Computed interface between a nanobody and an archaeal Zn-ribbon OB-fold protein

The surface covered by the binder was a largely greasy face of the Zn-ribbon domain-containing OB-fold protein from Archaea, built from strands, nearby loops and the first helix, with a few polar side chains among the hydrophobic ones. The binder was a nanobody. Structures and binding outcomes alike came from computation, and none was measured.

Target sequence: MERFFEELGRRRFMVPRCVECGKYIYPPRDFCPFCNSRRTEWVEVEGEGTLYAFTTNPEGLHFAGKTVGIVELKEGFKVFSLINASIDELEVGQPVKLEFTEVDLGGERKIILHSFTPIQK
Starting nanobody: QVQLVESGGSLVQPGGSLRLSCAASGRINFILYMGWFRQAPGKEREFVAAIITELGLPNYADSAKGRFTLSRDNTKNTVYLQMNSLKPDDTAVYYCAAFVFLENAKRPRFDAYWGQGTQVTVSS

The two are predicted to dock like this:
């Protein structure tokens, strides 16, 4: 997880990929949960995907009152994140692209996280 | 359906410590957040702390910052709230909450679940 957040701070969405089976490992781990290999390499995700599900985030969380969703990436894994659009603008299955958003974790602690934005048709 | 079971609430003296736990069970595809809310008598329920499970990122209410630590068991759907330097104002029923995505339900959906609550009383 440390490297994952370091790369996000550089506006790079990086995850381990298994050298043996080729699958992307998310959330990041030092082993492949699909074939149990420890041979992994960090790779940059293209960040193209489709909106699998979305809703308004519950109050009191990092993204209170904001739209959140699950994105299915072309790399074959799902990511929970902010969606940079009003909930009224969204449809399940629409294309989205990776962006990076600064988030305040409270108490003056800021971090850059991955987020996704609908692609205009 | 999802069940949340809290434990660890007790009577303690000011300045004392408690550790609350909450275990989630049932038909869960993704737990997106887990955390704690509290409600004192005559007051509205208020946020205490929550963690984004995929990222391990905790968020704290101002009243909890520096005194409370939220952690997650890597092998279980369980979160812990370590509460230090307790004050009388911390007296409340503490509720575990989980925000989940139910992929294998009849209709895949987001849902929120609440525990029964555990009483924390800080009094001399």
């Amino acid at each position: 997880m440390e490297r994952f957040f370091e790369e996000l701070g550089r506006r790079r969405f990086m995850v381990p990929r298994c050298v043996e089976c080729g699958k992307y490992i998310y959330p990041p781990r030092d082993f492949c949960p699909f074939c149990n290999s420890r041979r992994t390499e960090w790779v940059e995700v293209e960040g193209e995907g489709t909106l699998y599900a979305f809703t308004t985030n519950p109050e009191g969380l990092h993204f209170a009152g904001k739209t959140v969703g699950i994105v299915e990436l072309k790399e074959g894994f799902k990511v929970f994140s902010l969606i940079n659009a009003s909930i009224d603008e969204l449809e399940v299955g629409q294309p989205v692209k990776l962006e990076f958003t600064e988030v305040d974790l409270g108490g003056e602690r800021k971090i850059i996280l991955h987020s996704f934005t609908p692609i205009q048709k | 359906q999802v069940q949340l079971v809290e434990s660890g609430g007790s009577l303690v003296q000011p300045g004392g410590s408690l550790r609350l736990s909450c275990a989630a069970s049932g038909r869960i595809n993704f737990i997106l957040y887990m955390g704690w809310f509290r409600q004192a008598p005559g007051k509205e329920r208020e946020f205490v702390a929550a963690i984004i499970t995929e990222l391990g990122l905790p968020n704290y209410a101002d009243s909890a910052k520096g005194r409370f630590t939220l952690s997650r068991d890597n092998t279980k759907n369980t979160v812990y709230l370590q509460m230090n330097s307790l004050k009388p104002d911390d007296t409340a029923v503490y509720y575990c909450a989980a925000f989940v995505f139910l992929e294998n339900a009849k209709r895949p959906r987001f849902d929120a679940y609440w525990g029964q609550g555990t009483q924390v009383t800080v009094s001399s």

Residues were numbered sequentially along each chain. In the starting model, binder F101 and F110 (CDR3) covered target Y52, A53, F54, T55 and I70. Binder Y33 (CDR1) hydrogen-bonded to target N57 and lay against L61 and F80. Binder E54 (CDR2) hydrogen-bonded to Y26 and to the F80 backbone, while E103 (CDR3) met Y52 and K78. Binder L55 and L57 (CDR2) reached F4, L105, L113 and H114. This was the first working design.

Under F99→L + P108→A + A112→F, all in CDR3, the predicted affinity of this binder did not move appreciably. F99 had rested on target T55 and P58; L99 rested on F80 instead. Position 108 had no steady contact before or after, and F112 only grazed N57 and E59. A plausible reading is that one greasy contact replaced another. The working design was kept.

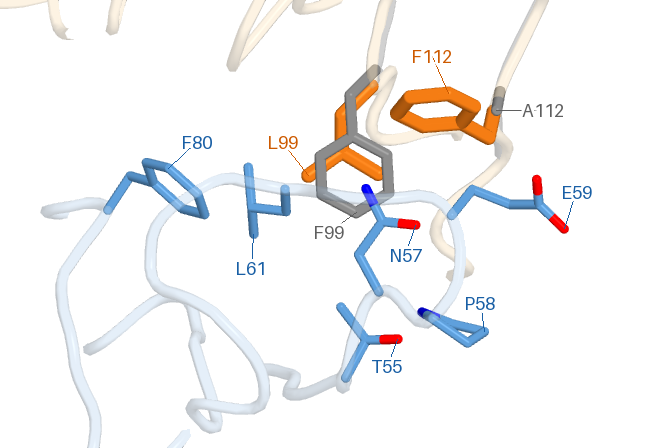
Trial 1 close-up of F99→L and A112→F near target T55, P58, E59 and F80, with the old side chains gray, the new ones orange and the target's residues blue. Only one of the repeated predictions is pictured each time, with dashes for its possible hydrogen bonds; only those that persist from model to model count as bonds in the text.

Our calculations indicated that Y33→W + N59→F + F110→R strongly disfavored complex formation with the target. W33 lost the hydrogen bond to N57 and the contact with F80, touching P58 and L61. F59 (CDR2) kept H62 and added F63 and L105. R110 gave up A53, F54 and I70, keeping T55 and hydrogen-bonding to the backbone of T56 and N57. A charged arginine probably suited that greasy patch poorly, although the three mutations were not separated. None was carried forward.

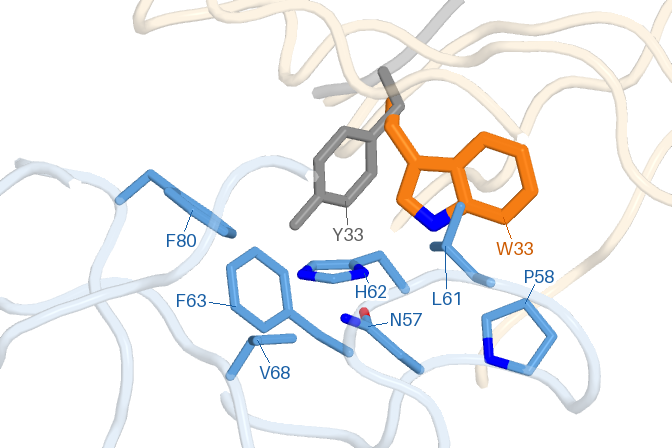
Trial 2 close-up of Y33→W near target N57, P58, L61 and F80.

The Y33→D + F101→L + F110→I variant was predicted to be a stronger binder than the working design. D33 gave up N57 and F80 but hydrogen-bonded to both the side chain and the backbone of target H62, also touching L61. L101 kept I70 while losing Y52 and A53; I110 kept all four of its predecessor's contacts and added G69. The acidic D33 may have suited the polar histidine, but the gain belonged to the set. All three mutations entered the working design.

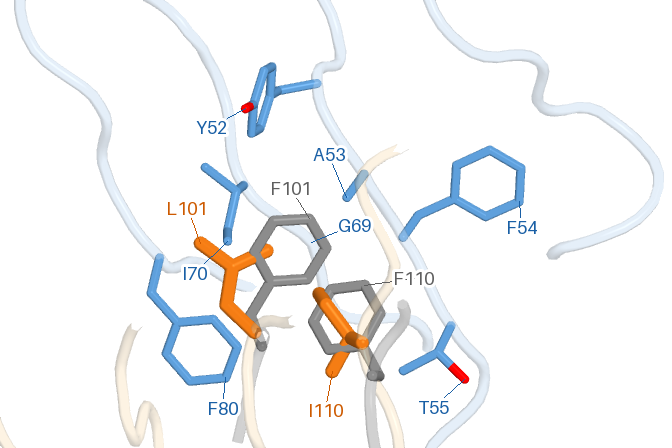
Trial 3 close-up of F110→I and F101→L near target Y52, A53, F54, T55 and I70.

Next to the working design, the A50→L + L57→F + P108→N variant was predicted to bind the target far worse. Before the change, A50 (CDR2) touched target L61, L57 lay against F5, L105 and L113 with its backbone hydrogen-bonded to H62, and P108 touched Y52. The variant gave no reliable model, so its new contacts could not be read. Crowding by the larger side chains at 50 and 57 is one possible reason. The working design stayed as it was.

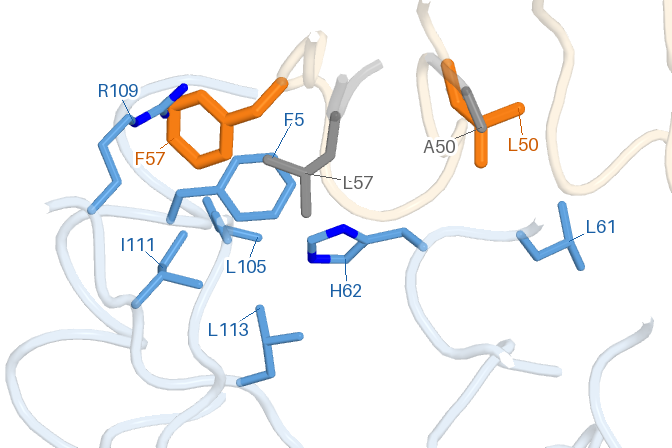
Trial 4 close-up of L57→F and A50→L near target F5, L61, L105 and L113.

M34→E + L55→I + A97→G vs. the working design (predicted binding): approximately a tie. M34 (CDR1) had only grazed target L61, and E34 made no steady contact. I55 kept F4 and exchanged M1 and H114 for F5. G97 (CDR3) still brushed L61, as A97 had. Leucine and isoleucine are both greasy and alike in size, which may explain the tolerance at 55. The mutations were not adopted.

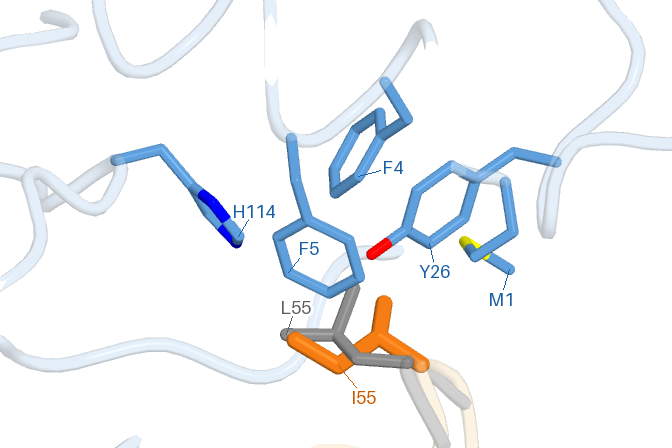
Trial 5 close-up of L55→I near target M1, F4, F5 and H114.

Under I52→L + F99→Y + L101→G, the predicted affinity of this binder moved downward. L52 (CDR2) kept H62 and F63 and added F80. Y99 kept N57 and G60, gained a hydrogen bond to N57 and touched L61. At 101, however, a firm contact with I70 shrank to a graze. Glycine has no side chain with which to cover I70, a likely cost that the new contacts did not offset. The working design was retained.

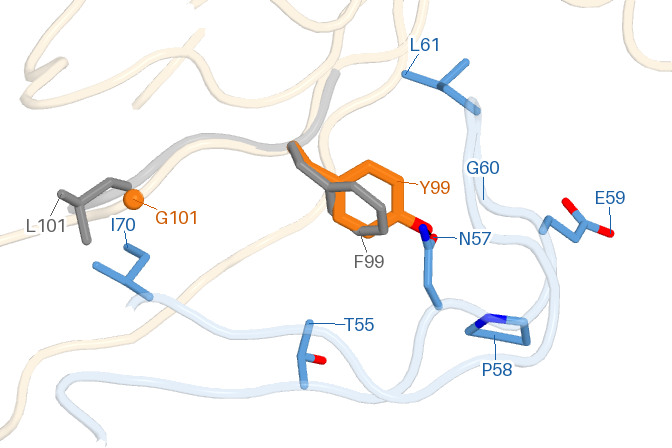
Trial 6 close-up of F99→Y and L101→G near target N57, G60, L61 and I70.

Our calculations indicated that G35→A + L55→M + L57→F strongly disfavored complex formation with the target. In the working design, G35 (CDR1) grazed L61, L55 covered M1, F4 and H114, and L57 held F5, L105, L113 and the backbone bond to H62. Again no trustworthy model emerged, so the new contacts remained unknown. L57→F was common to this trial and trial 4, and its added bulk may have been hard to place. The variant was dropped.

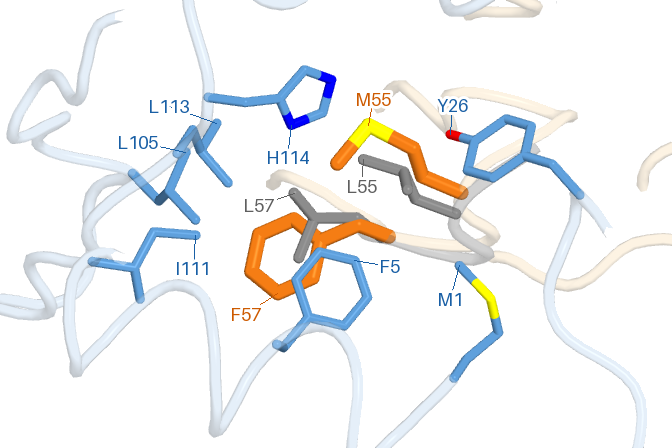
Trial 7 close-up of L55→M and L57→F near target M1, F5, L105, L113 and H114.

The E54→N + L101→Q + I110→V variant was predicted to be a far weaker binder than the working design. The binder moved on the target. N54 kept F80 but lost Y26 and both side-chain hydrogen bonds. Q101 exchanged I70 for a hydrogen bond to T55, and V110 left the A53–T55 patch for N57, with a backbone-to-backbone bond to T56. Polar glutamine was probably a poor substitute for leucine beside I70. The working design was unchanged.

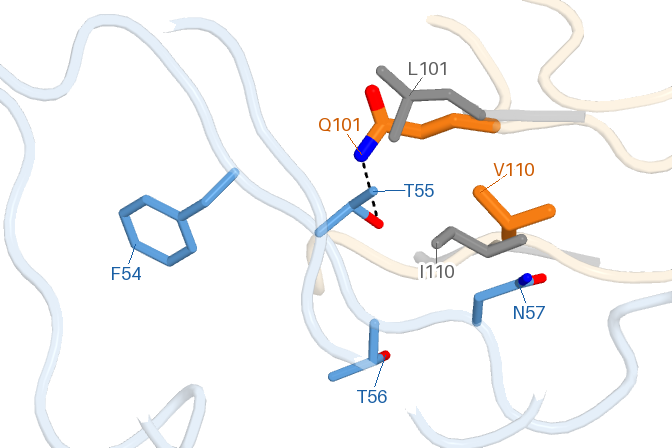
Trial 8 close-up of I110→V and L101→Q near target F54, T55, T56 and N57, with the old binder laid onto the new pose.

Next to the working design, the E54→K + L55→S variant was predicted to bind the target far worse. K54 lost the hydrogen bonds to Y26 and the F80 backbone and touched only P27. S55 exchanged M1, F4 and H114 for F5. Replacing an acid with a base likely removed what Y26 and the F80 backbone had been bonding to, though the smaller, polar S55 may have contributed. Neither mutation was kept.

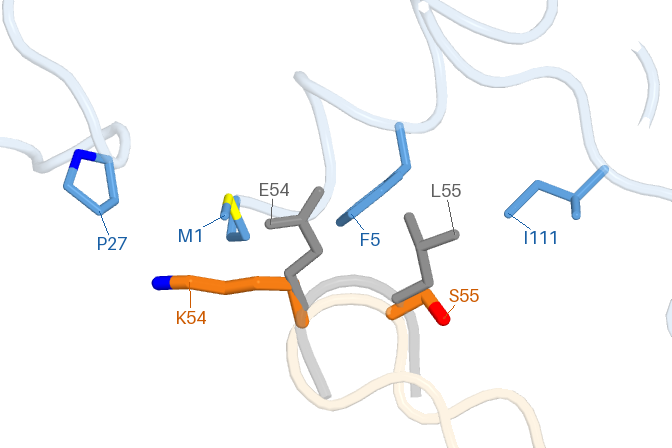
Trial 9 close-up of E54→K and L55→S near target M1, F5 and P27, with the old binder laid onto the new pose.

F99→L + P108→A vs. the working design (predicted binding): advantage to the variant. F99 had touched N57 and G60; L99 moved to F80, where binder I52 also gained a contact. A108 kept the contact with Y52. A compact greasy side chain probably suited F80. The same pair, with A112→F, had made no clear difference in the starting design, so its value seemed to depend on its surroundings. Both mutations entered the working design.

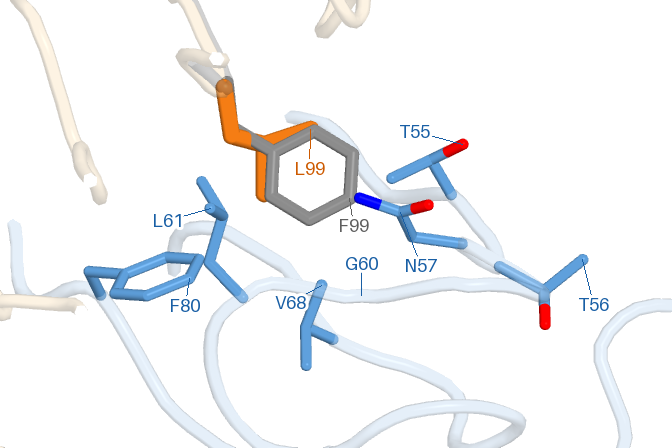
Trial 10 close-up of F99→L near target N57, G60, L61 and F80.

Under I52→Y + N59→M + E103→F, the predicted affinity of this binder moved sharply downward. The binder shifted on the target. Y52 lost H62, F63 and F80, merely grazing target Y26; M59 lost H62 and L105; and F103 lost its hydrogen bond to target Y52. Phenylalanine cannot make the side-chain hydrogen bond that glutamate made, a probable part of the loss. The working design remained in place.

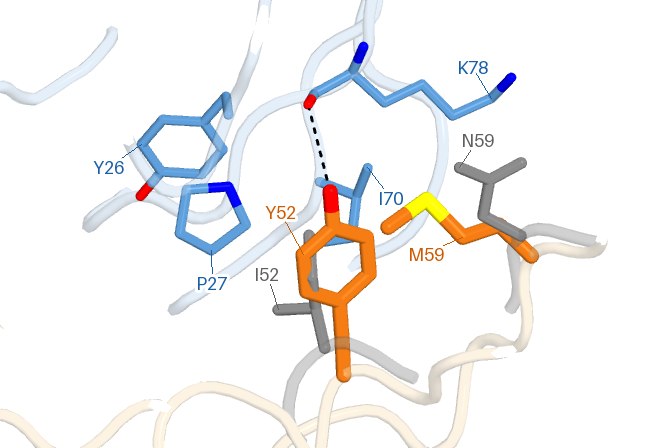
Trial 11 close-up of I52→Y and N59→M near target Y26, P27, I70 and K78, with the old binder laid onto the new pose.

Our calculations indicated that L32→M + L101→Y + E103→Q strongly disfavored complex formation with the target. Yet M32 (CDR1) kept I70 and F80, Y101 kept I70 and added a hydrogen bond to target Y52, and Q103 kept its own bond to Y52. The only listed loss was between framework F47 and L61. These contacts do not explain so large a drop. The mutations were set aside.

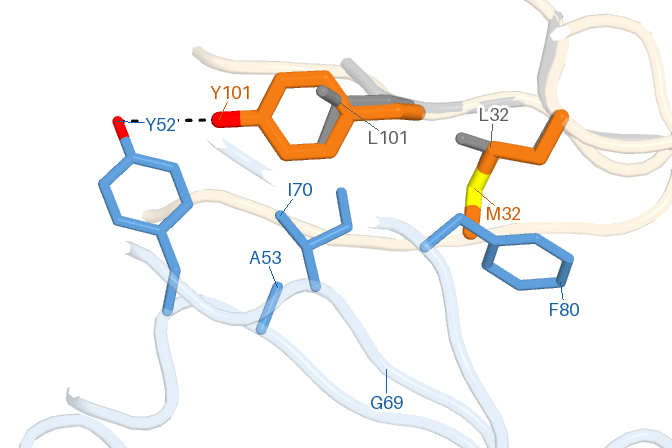
Trial 12 close-up of L101→Y and L32→M near target Y52, I70 and F80.

The I52→V + E54→D + A97→F variant was predicted to be a far weaker binder than the working design. V52 lost F63 but kept H62 and F80. D54 still touched Y26 but lost both hydrogen bonds, and F97 pressed on L61. Elsewhere, D33 lost its packing on L61 and H62 and its bond to the H62 backbone. Aspartate is shorter than glutamate and may not have reached its partners. The working design stood.

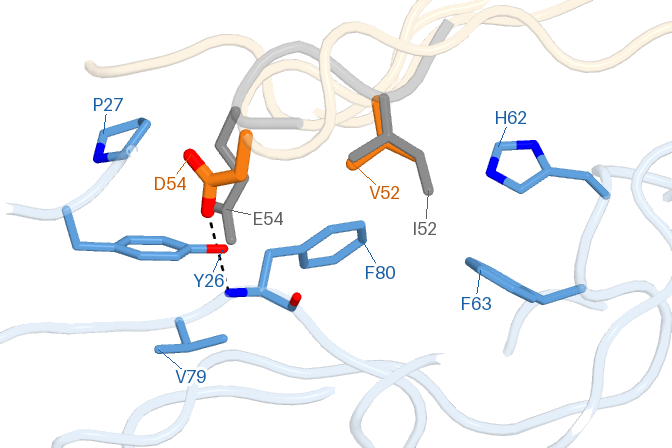
Trial 13 close-up of E54→D and I52→V near target Y26, H62, F63 and F80.

Next to the working design, the A97→K + L99→W variant was predicted to bind the target far worse. K97 made a fuller contact with L61 than A97 had. W99 left F80 for N57 and L61, with a hydrogen bond to N57, and binder N59 lost L105. Both new side chains were much larger than the old, so crowding is a plausible cause. Neither was carried forward.

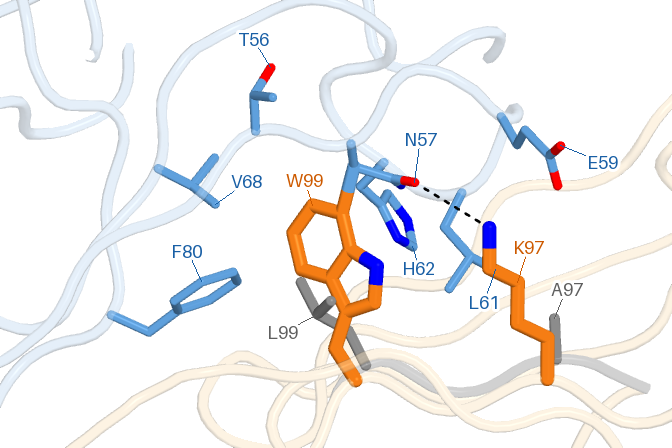
Trial 14 close-up of L99→W and A97→K near target N57, L61 and F80.

E54→K + L55→F + P58→Q vs. the working design (predicted binding): large advantage to the working design. K54 again lost both hydrogen bonds and touched P27. F55 kept M1, F4 and F5 but exchanged H114 for Y26. Q58 (CDR2) gained a backbone hydrogen bond to R109, while D33 lost L61 and its bond to the H62 backbone. The reversed charge at 54 was again a likely cost, though not an isolated one. The variant was rejected.

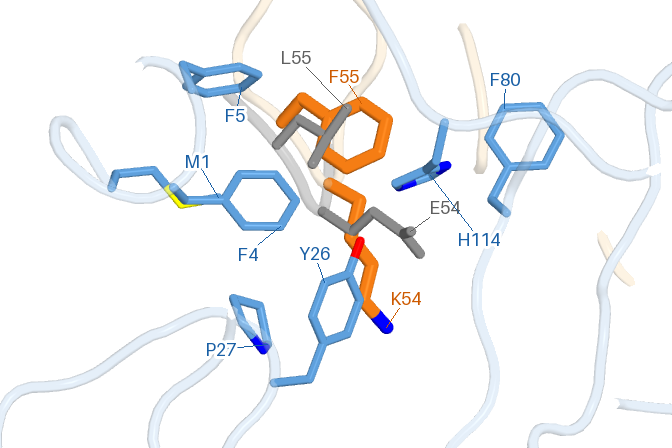
Trial 15 close-up of L55→F and E54→K near target M1, F4, F5, Y26 and P27.

Under I28→F + N29→F + A112→F, the predicted affinity of this binder moved upward. Positions 28 and 29 (CDR1) had no steady contact before or after, so their contribution was unclear. F112 lay against E59 and L61, where A112 had made no steady contact. N59 gained a side-chain hydrogen bond to the L61 backbone, while I110 lost I70. The large aromatic ring probably helped to cover L61. All three mutations were adopted.

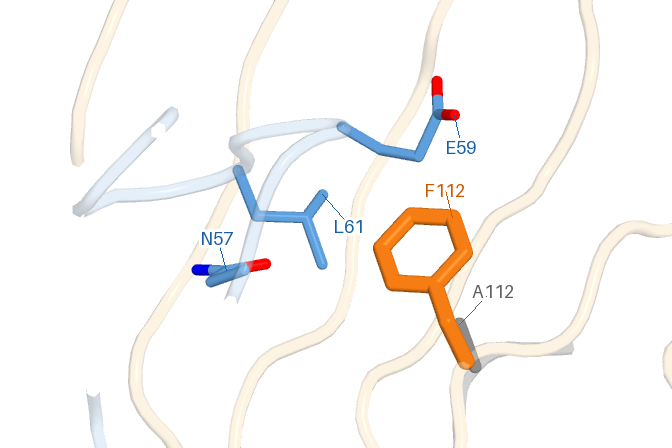
Trial 16 close-up of A112→F near target N57, E59 and L61.

The trial 16 variant was the best design overall, predicted to bind far better than the starting nanobody. It carried I28→F, N29→F, Y33→D, F99→L, F101→L, P108→A, F110→I and A112→F.

Final design: QVQLVESGGSLVQPGGSLRLSCAASGRFFFILDMGWFRQAPGKEREFVAAIITELGLPNYADSAKGRFTLSRDNTKNTVYLQMNSLKPDDTAVYYCAALVLLENAKRARIDFYWGQGTQVTVSS

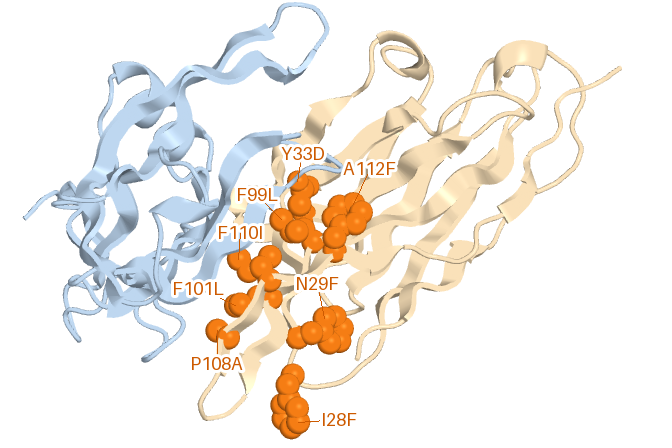
The whole final complex, with the target pale blue, the binder pale orange and the side chains that differ from the start shown as orange spheres.

Taken together, the predictions favored a binder that covered this target's greasy face with fitted aliphatic side chains and placed a few polar ones precisely. Glutamate at 54 stood out: asparagine, aspartate and lysine all lost its hydrogen bonds to Y26 and the F80 backbone, and every variant carrying them fell far behind, though always alongside other mutations. E103 bonded to Y52, and D33 to H62; D33 arrived in a favorable set and was never tested alone.

Around these, the predictions favored leucine at 101 against I70, isoleucine at 110 against A53, F54 and T55, and leucine at 99 against F80. Glycine, glutamine and tyrosine at 101 all appeared in weaker variants. At 55, leucine or isoleucine looked suitable for the first helix, whereas serine, methionine and phenylalanine came with large losses. L57 was best left alone, since both variants with phenylalanine there failed to give a reliable model. Isoleucine at 52 was also worth keeping, and phenylalanine at 112 offered cover for L61.

The predictions advised against charge on the greasy patch, bulk at 50 and 97, and any replacement of E54. Because mutations were tried in groups, most of these preferences remain provisional, and the roles of F28 and F29 remain open.